Q: What surface does this nanobody cover on its target, an antibiotic biosynthesis monooxygenase family protein from Pseudomonadota?

The target is: MDETSPVERQLAAEAAPAVLINLLTLDGADKARFPEAWTGDARFMRRQPGIIPTQLHRAIGESPTCLNHALWESTGTFRAAFTHPEFTARLSAYPSTAVASLHLFQQVAANGICAG

The starting nanobody is: QVQLVESGGGVVQTGDSLMLSCTVSGHISSSYPSGWFRQTPRKQREFVAAILLGGLPEIYGNSVKGRFTVSRDNAKNMVYLRMNSLKPEDTAVYFCAVSDSNDIFFIYPNKYKYWGQGTQVTVSS

The predicted pose of the binder on its target:
Amino acid sequence: MDETSPVERQLAAEAAPAVLINLLTLDGADKARFPEAWTGDARFMRRQPGIIPTQLHRAIGESPTCLNHALWESTGTFRAAFTHPEFTARLSAYPSTAVASLHLFQQVAANGICAG
Amino acid sequence: QVQLVESGGGVVQTGDSLMLSCTVSGHISSSYPSGWFRQTPRKQREFVAAILLGGLPEIYGNSVKGRFTVSRDNAKNMVYLRMNSLKPEDTAVYFCAVSDSNDIFFIYPNKYKYWGQGTQVTVSS
């Protein structure tokens, strides 16, 4: 049965601003290849309209997980960057053990706690 | 259960065009990546092309970029590979593959769960 994934629906939705969370996991044996591949993606993404600073995080301890966090002016500006041929061409720089789990979020306000 | 069947292979001449088709049967999400790989004897399967999750452009292996086009018809459950300007080095068994996840790193065979049996393409000099 054909089901549209949450990410596909999010890419089609209109929301502003949009928060990108991307969890990446990789085999520890591939650690040498990851920083170079990610840096290439980051340089490309920093040039795209509508991005507000991206930040890569490494999991504490021995976990093979990294987190990429970025704020985009809108789902539209993210979609344009995400679908850009240069970005998709860079996917081959990642090791075959890499797994990406990405999601788009909206910030929410809670009185006295966070602005949204 | 998911089954993939390739068709459209054959013997052609250098410079010819050929279109491969892949019929996908069973329960599969149209959001999951679909791709084409090829293999010659004693070599690992080489990535040819893939359609990723919605909104991403198609991805092509360097040796076929500009000559091959991958596409998908979700209504007919078909995946296609249009091959133009064929060369002898394109000779291989071509496999259609479909993932069961939305991971974006689908140039690697280990990201695909379902595979067809392959169709032979032979390009004569």
């Amino acid at each position: 049965m054909d089901e549209t994934s949450p990410v596909e629906r999010q890419l089609a939705a209109e929301a502003a601003p949009a928060v990108l969370i991307n969890l990446l996991t990789l085999d520890g044996a591939d650690k040498a290849r990851f920083p170079e591949a990610w840096t290439g993606d980051a340089r490309f993404m920093r040039r795209q309209p509508g991005i507000i600073p991206t930040q890569l995080h490494r999991a504490i301890g021995e976990s093979p997980t990294c987190l990429n966090h970025a704020l985009w002016e809108s789902t539209g500006t993210f979609r344009a960057a995400f679908t850009h041929p240069e970005f998709t061409a860079r996917l081959s720089a990642y090791p075959s053990t890499a797994v990406a789990s990405l999601h788009l979020f909206q910030q929410v306000a809670a009185n006295g706690i966070c602005a949204g | 259960q998911v089954q993939l069947v390739e068709s459209g292979g054959g013997v052609v001449q250098t410079g010819d065009s050929l279109m491969l088709s892949c019929t996908v049967s069973g329960h599969i999400s149209s959001s999951y990546p679909s791709g084409w790989f090829r293999q010659t004897p004693r070599k690992q399967r080489e990535f040819v092309a893939a359609i990723l999750l919605g909104g991403l452009p198609e991805i092509y292996g360097n040796s076929v970029k500009g000559r091959f086009t991958v596409s998908r018809d979700n209504a007919k459950n078909m995946v296609y590979l249009r091959m133009n300007s064929l060369k002898p080095e394109d000779t291989a068994v071509y496999f259609c593959a479909v993932s069961d996840s939305n991971d974006i790193f689908f140039i690697y065979p280990n990201k695909y769960k379902y595979w067809g049996q392959g169709t032979q393409v032979t390009v004569s000099s």

A: Its CDR3 loop lies over a largely nonpolar patch that includes target Leu24, Phe82, Leu91 and the stretch from Tyr94 to Ala100. CDR2 meets the helical surface from Phe82 to Thr88, and CDR1 reaches the target's N-terminal tail. Every structure and outcome here comes from computation, and none is measured. Numbering is sequential along each chain, not by an antibody scheme.

Q: With the starting design as the current lead, what does I107V+P109S do in CDR3?

A: It is predicted to be damaging. Binder Ile107 rests against target Ser92, while Pro109 has no consistent partner. The variant cannot be placed reliably on the target, so its contacts are unknown. Either a shorter side chain or a looser loop could be responsible.

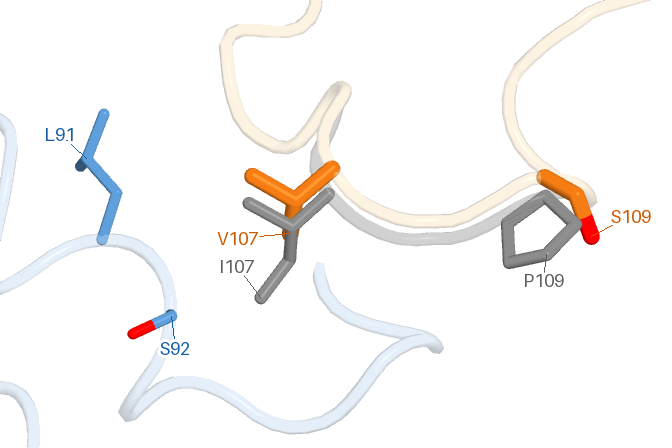
I107V+P109S is shown with old side chains in gray, new ones in orange, and target Leu91 and Ser92 in blue. Only one of the repeated predictions is pictured each time, with dashes for its possible hydrogen bonds; some don't hold up in repeat predictions, and the text doesn't count them.

Q: What about D103Q+F105L, in the same loop?

A: That is a predicted loss. Binder Asp103 touches target Val99 and hydrogen-bonds to the Ala100 backbone, while Phe105 nestles among target Leu24, Leu91, Tyr94, Ala98, Val99 and Ala100. Leucine may fill that pocket less well, but no dependable complex emerges to show it.

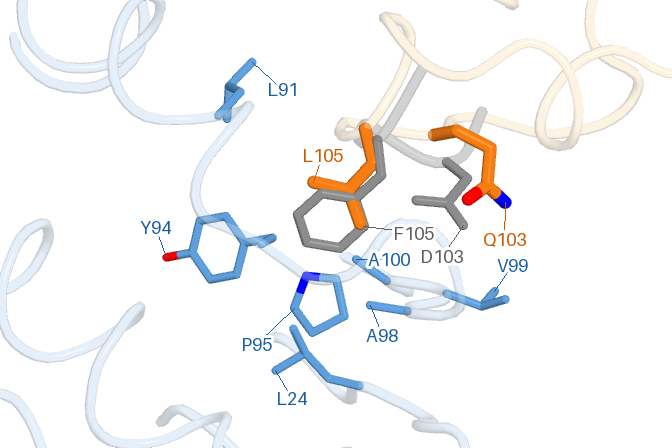
D103Q+F105L is shown with target residues including Leu24, Tyr94, Val99 and Ala100.

Q: And I107V alone?

A: It is inferior by the score. Valine is just a methylene smaller than the isoleucine that meets target Ser92, yet the binder's placement becomes uncertain. This edit needs no help from P109S to do harm, which suggests that reach matters here.

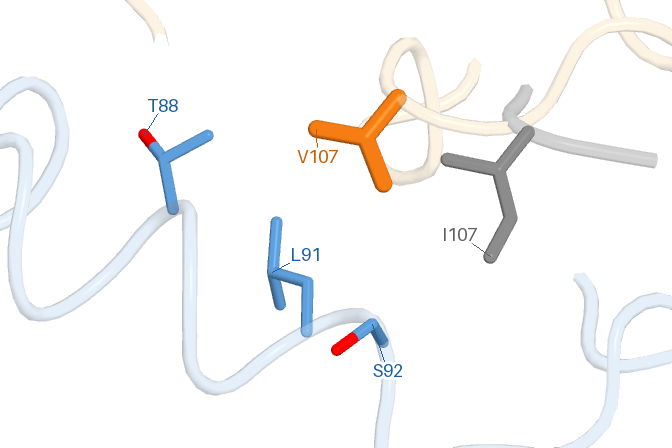
I107V appears beside target Thr88, Leu91 and Ser92.

Q: How does S31G+I104T fare, across CDR1 and CDR3?

A: It is expected to be a weaker binder, and its docking is unresolved. Glycine removes the side chain of binder Ser31, which hydrogen-bonds to the target's Ser5 backbone. Threonine puts a hydroxyl where Ile104 meets the nonpolar target residues Phe82 and Ala100. Either could be costly.

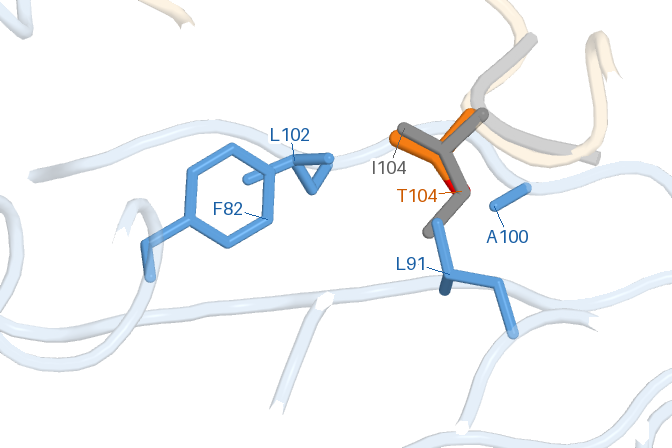
I104T is drawn with target Phe82, Leu91, Ala100 and Leu102.

Q: What happens with G54S+F105A?

A: This pair is predicted to be damaging, so the starting design remains the current lead. Binder Gly54, in CDR2, only grazes target Glu8, whereas Phe105 occupies the nonpolar pocket. Alanine would presumably leave that space largely empty, though the variant yields no trustworthy arrangement.

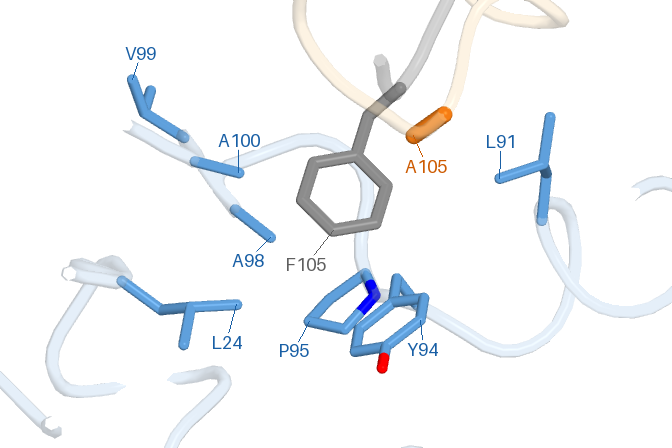
F105A is shown among target residues including Leu24, Leu91, Tyr94 and Val99.

Q: How about L53G+I59F, both in CDR2?

A: This is a predicted gain, and it becomes the current lead. Binder Phe59 keeps isoleucine's contact with target Thr88 and adds Phe82, a natural partner for an aromatic ring. Gly53 brushes target Glu8, where leucine has no lasting contact. The binder also shifts: its Tyr32 hydrogen-bonds to target Glu3, its Leu52 meets Glu8, and its Asn102 loses a hydrogen bond to Ser5. Neither edit can be credited alone.

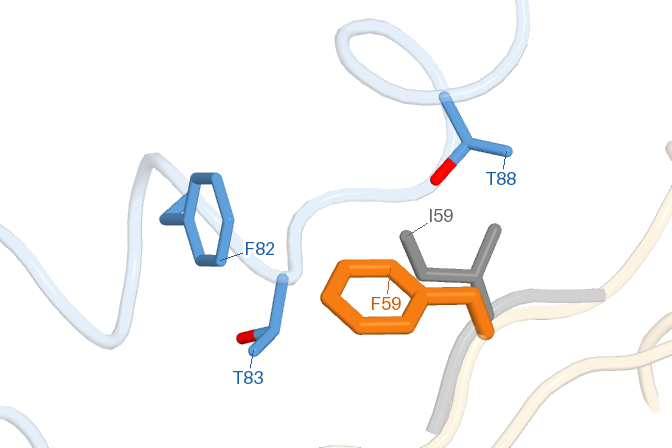
I59F is shown near target Phe82, Thr83 and Thr88, with the old binder laid onto the new pose.

Q: Building on that, what does D103L+K111W do?

A: It brings a large predicted loss, with no reliable binding geometry. Binder Asp103 and Lys111 hydrogen-bond to the target backbone at Ala100 and Ala98, respectively. Leucine's side chain cannot form such a bond, and tryptophan is much bulkier than lysine, so these polar anchors probably go missing.

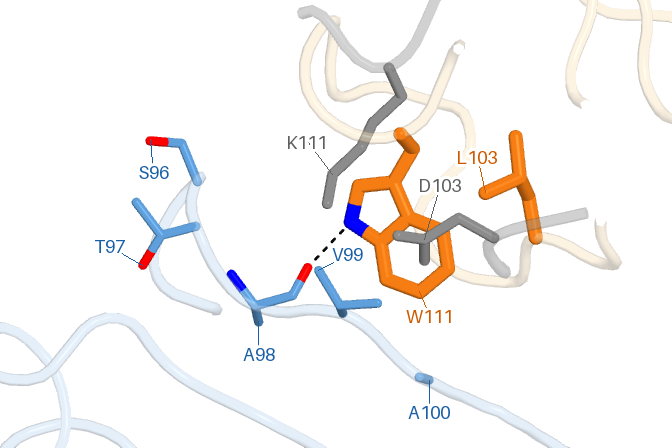
D103L+K111W is drawn along target Ser96 through Ala100.

Q: And L56I+F59L, back in CDR2?

A: It is far inferior by the score. In the current lead, binder Leu56 skims target Glu8 and Phe59 lies against Phe82 and Thr88. Losing the ring, or adding a branch near the loop's backbone, might unseat CDR2, but the modelled complex is too uncertain to say.

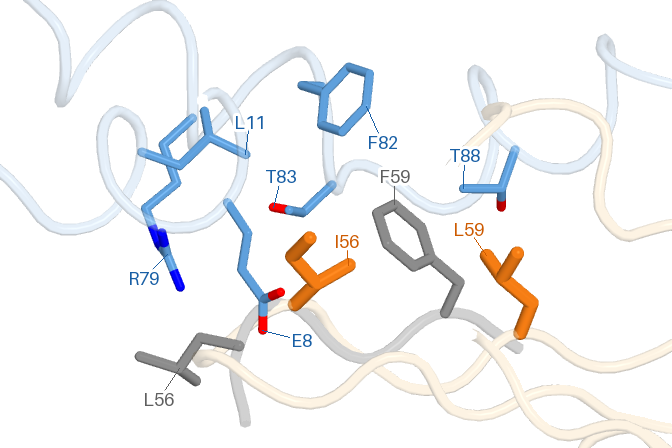
L56I+F59L appears with target residues including Glu8, Leu11, Phe82 and Thr88.

Q: What comes of L52N+P57W?

A: It is predicted to be tolerated, about level with the current lead, and is not carried forward. Binder Asn52 keeps leucine's contact with target Glu8 and adds a hydrogen bond. Pro57 touches only target Thr83, while Trp57 also reaches Glu8, Leu11, Ala12 and Arg79. The binder's Gly53 and Gly54 backbones bond to Glu8, and its Asn102 regains the bond to Ser5. The contacts do not explain why this yields no improvement.

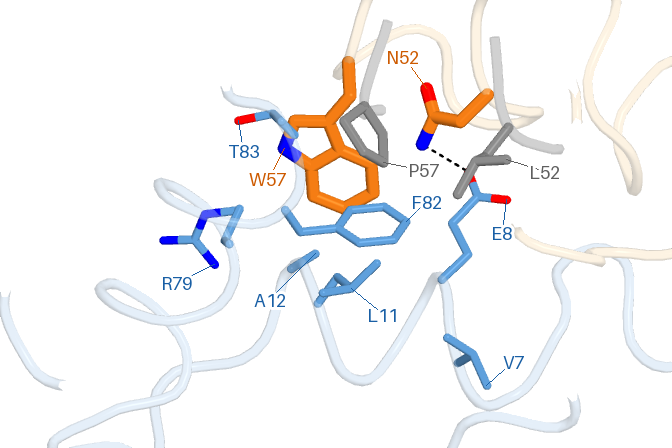
L52N+P57W is shown with target residues including Glu8, Leu11, Ala12, Arg79 and Thr83.

Q: What does F105L+Y108S do in CDR3?

A: It is expected to be a weaker binder. Leu105 retains target Tyr94 and Ala98 through Ala100 but falls short of Leu24 and Leu91. Binder Tyr108 hydrogen-bonds to the target backbone at Ser92 and Tyr94 and lies along Tyr94 through Ser96, and serine keeps none of this. Elsewhere, binder Ile104 gains a backbone bond with target Ala100, while Tyr32 loses its bond to Glu3. Both new side chains seem too short.

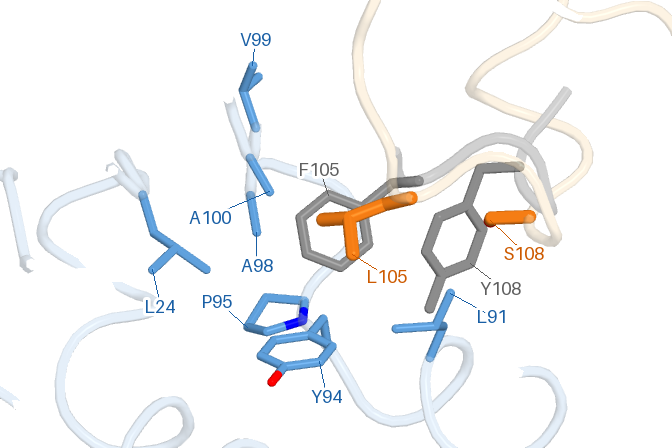
F105L+Y108S is drawn with target residues including Leu24, Leu91, Tyr94 and Pro95.

Q: How does Y32E+G54A compare?

A: It is inferior by the score. Binder Tyr32 hydrogen-bonds to target Glu3, whereas Glu32 finds no stable partner, perhaps because like charges repel. Ala54 presses more closely on target Glu8 than glycine does, and binder Leu56 picks up Leu11, but Leu52 loses its hold on Glu8.

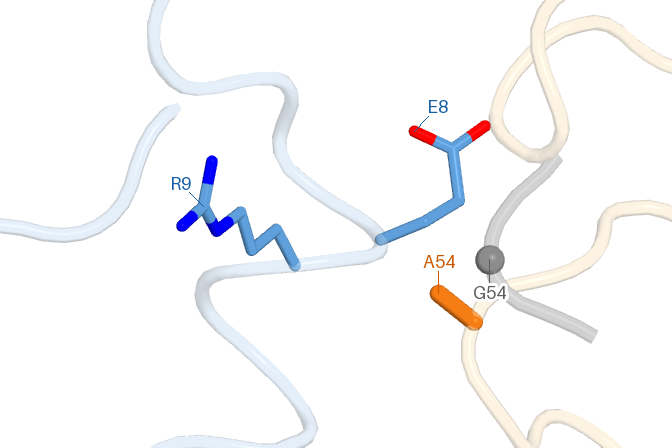
G54A appears next to target Glu8 and Arg9.

Q: And Y32Q+Y108E?

A: That is predicted to be severely damaging, and the binder's position is left undetermined. The edits replace the tyrosines that bond to target Glu3 and to the Ser92 and Tyr94 backbone. If that backbone presents carbonyl oxygens, glutamate would suit it poorly, being negative and unable to donate a hydrogen bond.

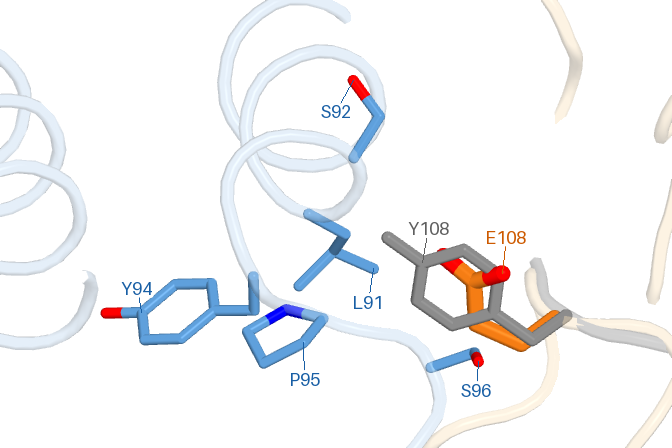
Y108E is shown near target Ser92, Tyr94, Pro95 and Ser96, with the variant laid onto the earlier design's pose.

Q: What is the outcome of G53K+F106L?

A: It is expected to be a much weaker binder. Binder Gly53 sits lightly against target Glu8, and Phe106 leans on Leu91. Lysine might seem a good match for Glu8, but the loop may lack room for it. Without a credible complex, that cannot be separated from the loss of the ring.

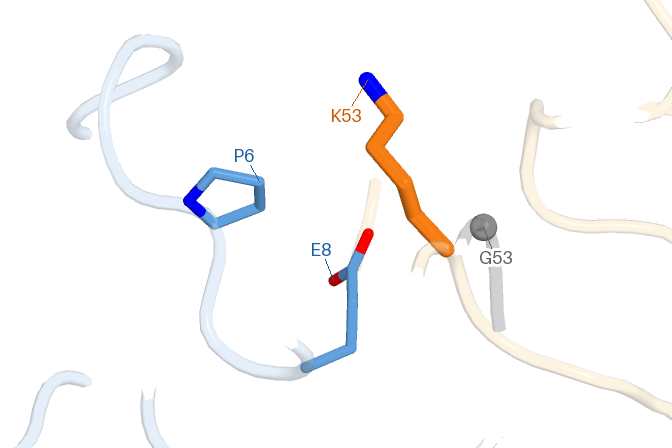
G53K is shown near target Pro6 and Glu8, with the variant laid onto the earlier design's pose.

Q: What about P57I by itself?

A: It is predicted to be advantageous, and joins L53G+I59F in the current lead. Binder Ile57 trades proline's contact with target Thr83 for Leu11, Ala12 and Arg79, whose hydrocarbon portions suit an aliphatic side chain. The binder's Gly53 and Gly54 backbones bond to target Glu8, and its framework Phe47 meets Thr88, although Tyr32 lets go of Glu3. Removing proline may let the loop settle, but the same Glu8 bonds form in L52N+P57W without benefit, so isoleucine's own fit probably matters.

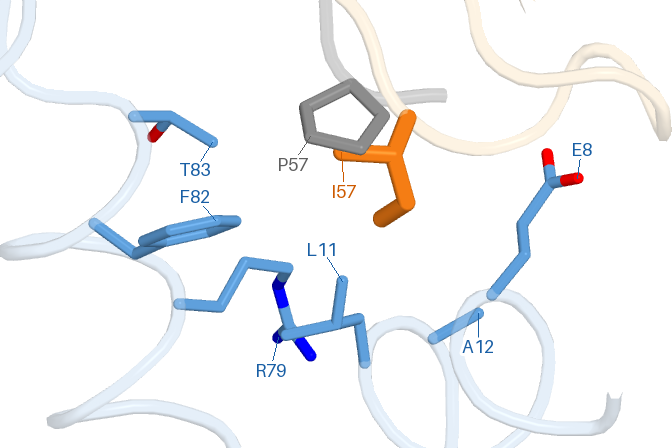
P57I is drawn with target residues including Glu8, Leu11, Ala12, Arg79 and Thr83.

Q: How does the trial of F106H+I107H go?

A: It is essentially unchanged by the score, so the current lead stays. Binder Phe106 contacts target Thr88 and Leu91, while His106 merely grazes Thr88. His107 keeps isoleucine's contacts with target Leu91 and Ser92, adds Thr88, and hydrogen-bonds to Ser92. The effects may cancel.

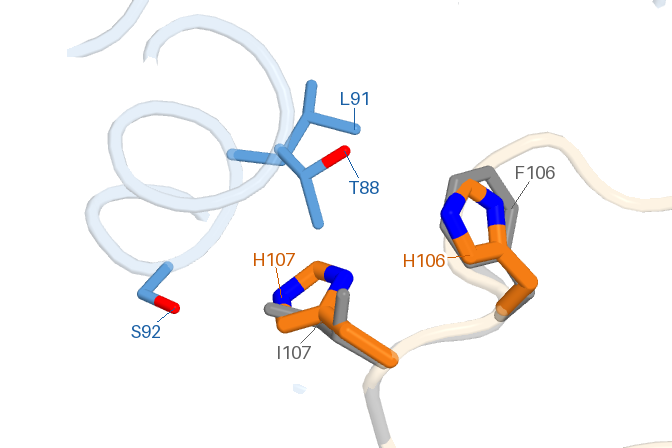
F106H+I107H appears with target Thr88, Leu91 and Ser92.

Q: And N102H+Y108K?

A: It is superior by the score and becomes the current lead. Binder His102 sits against target Ser5, which asparagine only brushes. Lys108 keeps the hydrogen bonds to the target's Ser92 and Tyr94 backbone and lies against both residues, giving up tyrosine's contacts with Pro95 and Ser96. Binder Ile107 also gains target Thr88. A preference for a long hydrogen-bond donor at 108 would fit the serine and glutamate results, but the gain belongs to the pair.

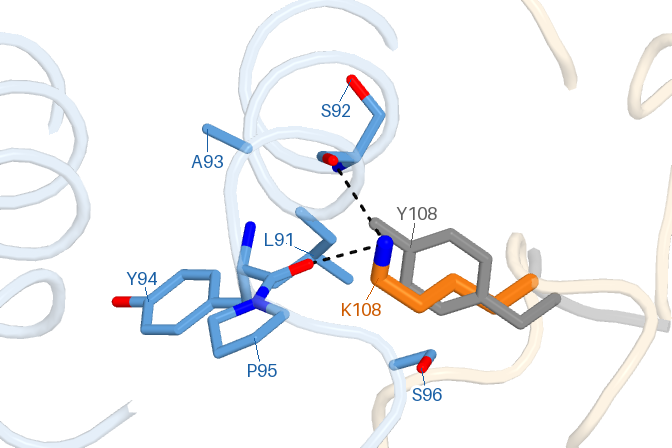
Y108K is shown beside target Leu91 through Ser96.

Q: Which design is best overall?

A: The one carrying L53G+P57I+I59F+N102H+Y108K. It is expected to be a much stronger binder than the start, though its modelled interface is only moderately confident.

Its sequence is: QVQLVESGGGVVQTGDSLMLSCTVSGHISSSYPSGWFRQTPRKQREFVAAILGGGLIEFYGNSVKGRFTVSRDNAKNMVYLRMNSLKPEDTAVYFCAVSDSHDIFFIKPNKYKYWGQGTQVTVSS

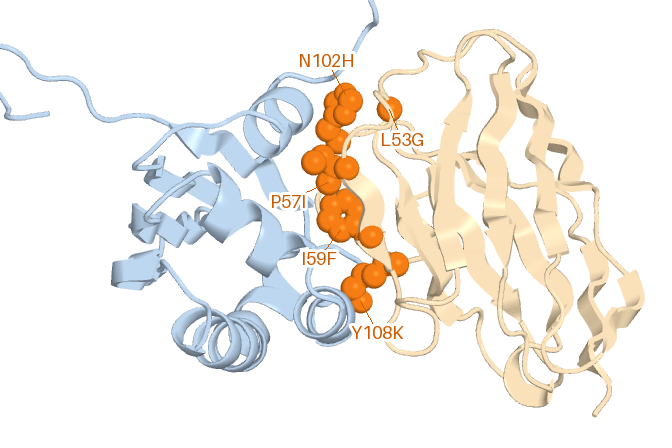
The whole final complex is shown with the target in pale blue, the binder in pale orange, and side chains that differ from the start as orange spheres.

Q: So what does this target want from a binder?

A: The predictions favor a nonpolar CDR3 core: Phe105 reaching target Leu24 and Leu91, Ile104 against Phe82, and Phe106 and Ile107 beside Leu91. Around it, they favor polar side chains that bond to the target's backbone, with binder Asp103 at Ala100, Asn110 at Ser96, Lys111 at Ala98, and a long donor such as Lys108 at Ser92 and Tyr94. Binder His102, which arrives with Lys108, covers target Ser5.

In CDR2, they favor a glycine-rich turn whose backbone, from Gly53 to Leu56, bonds to target Glu8, followed by aliphatic Ile57 against Leu11 and Ala12 and aromatic Phe59 against Phe82.

They disfavor valine at binder position 107. With less certainty, since the edits come in pairs, they also disfavor shrinking Phe105 or Phe59, replacing Asp103 or Lys111, enlarging Gly53 or Gly54, and putting a short or acidic residue at 108. Extra contacts alone do not ensure a predicted gain.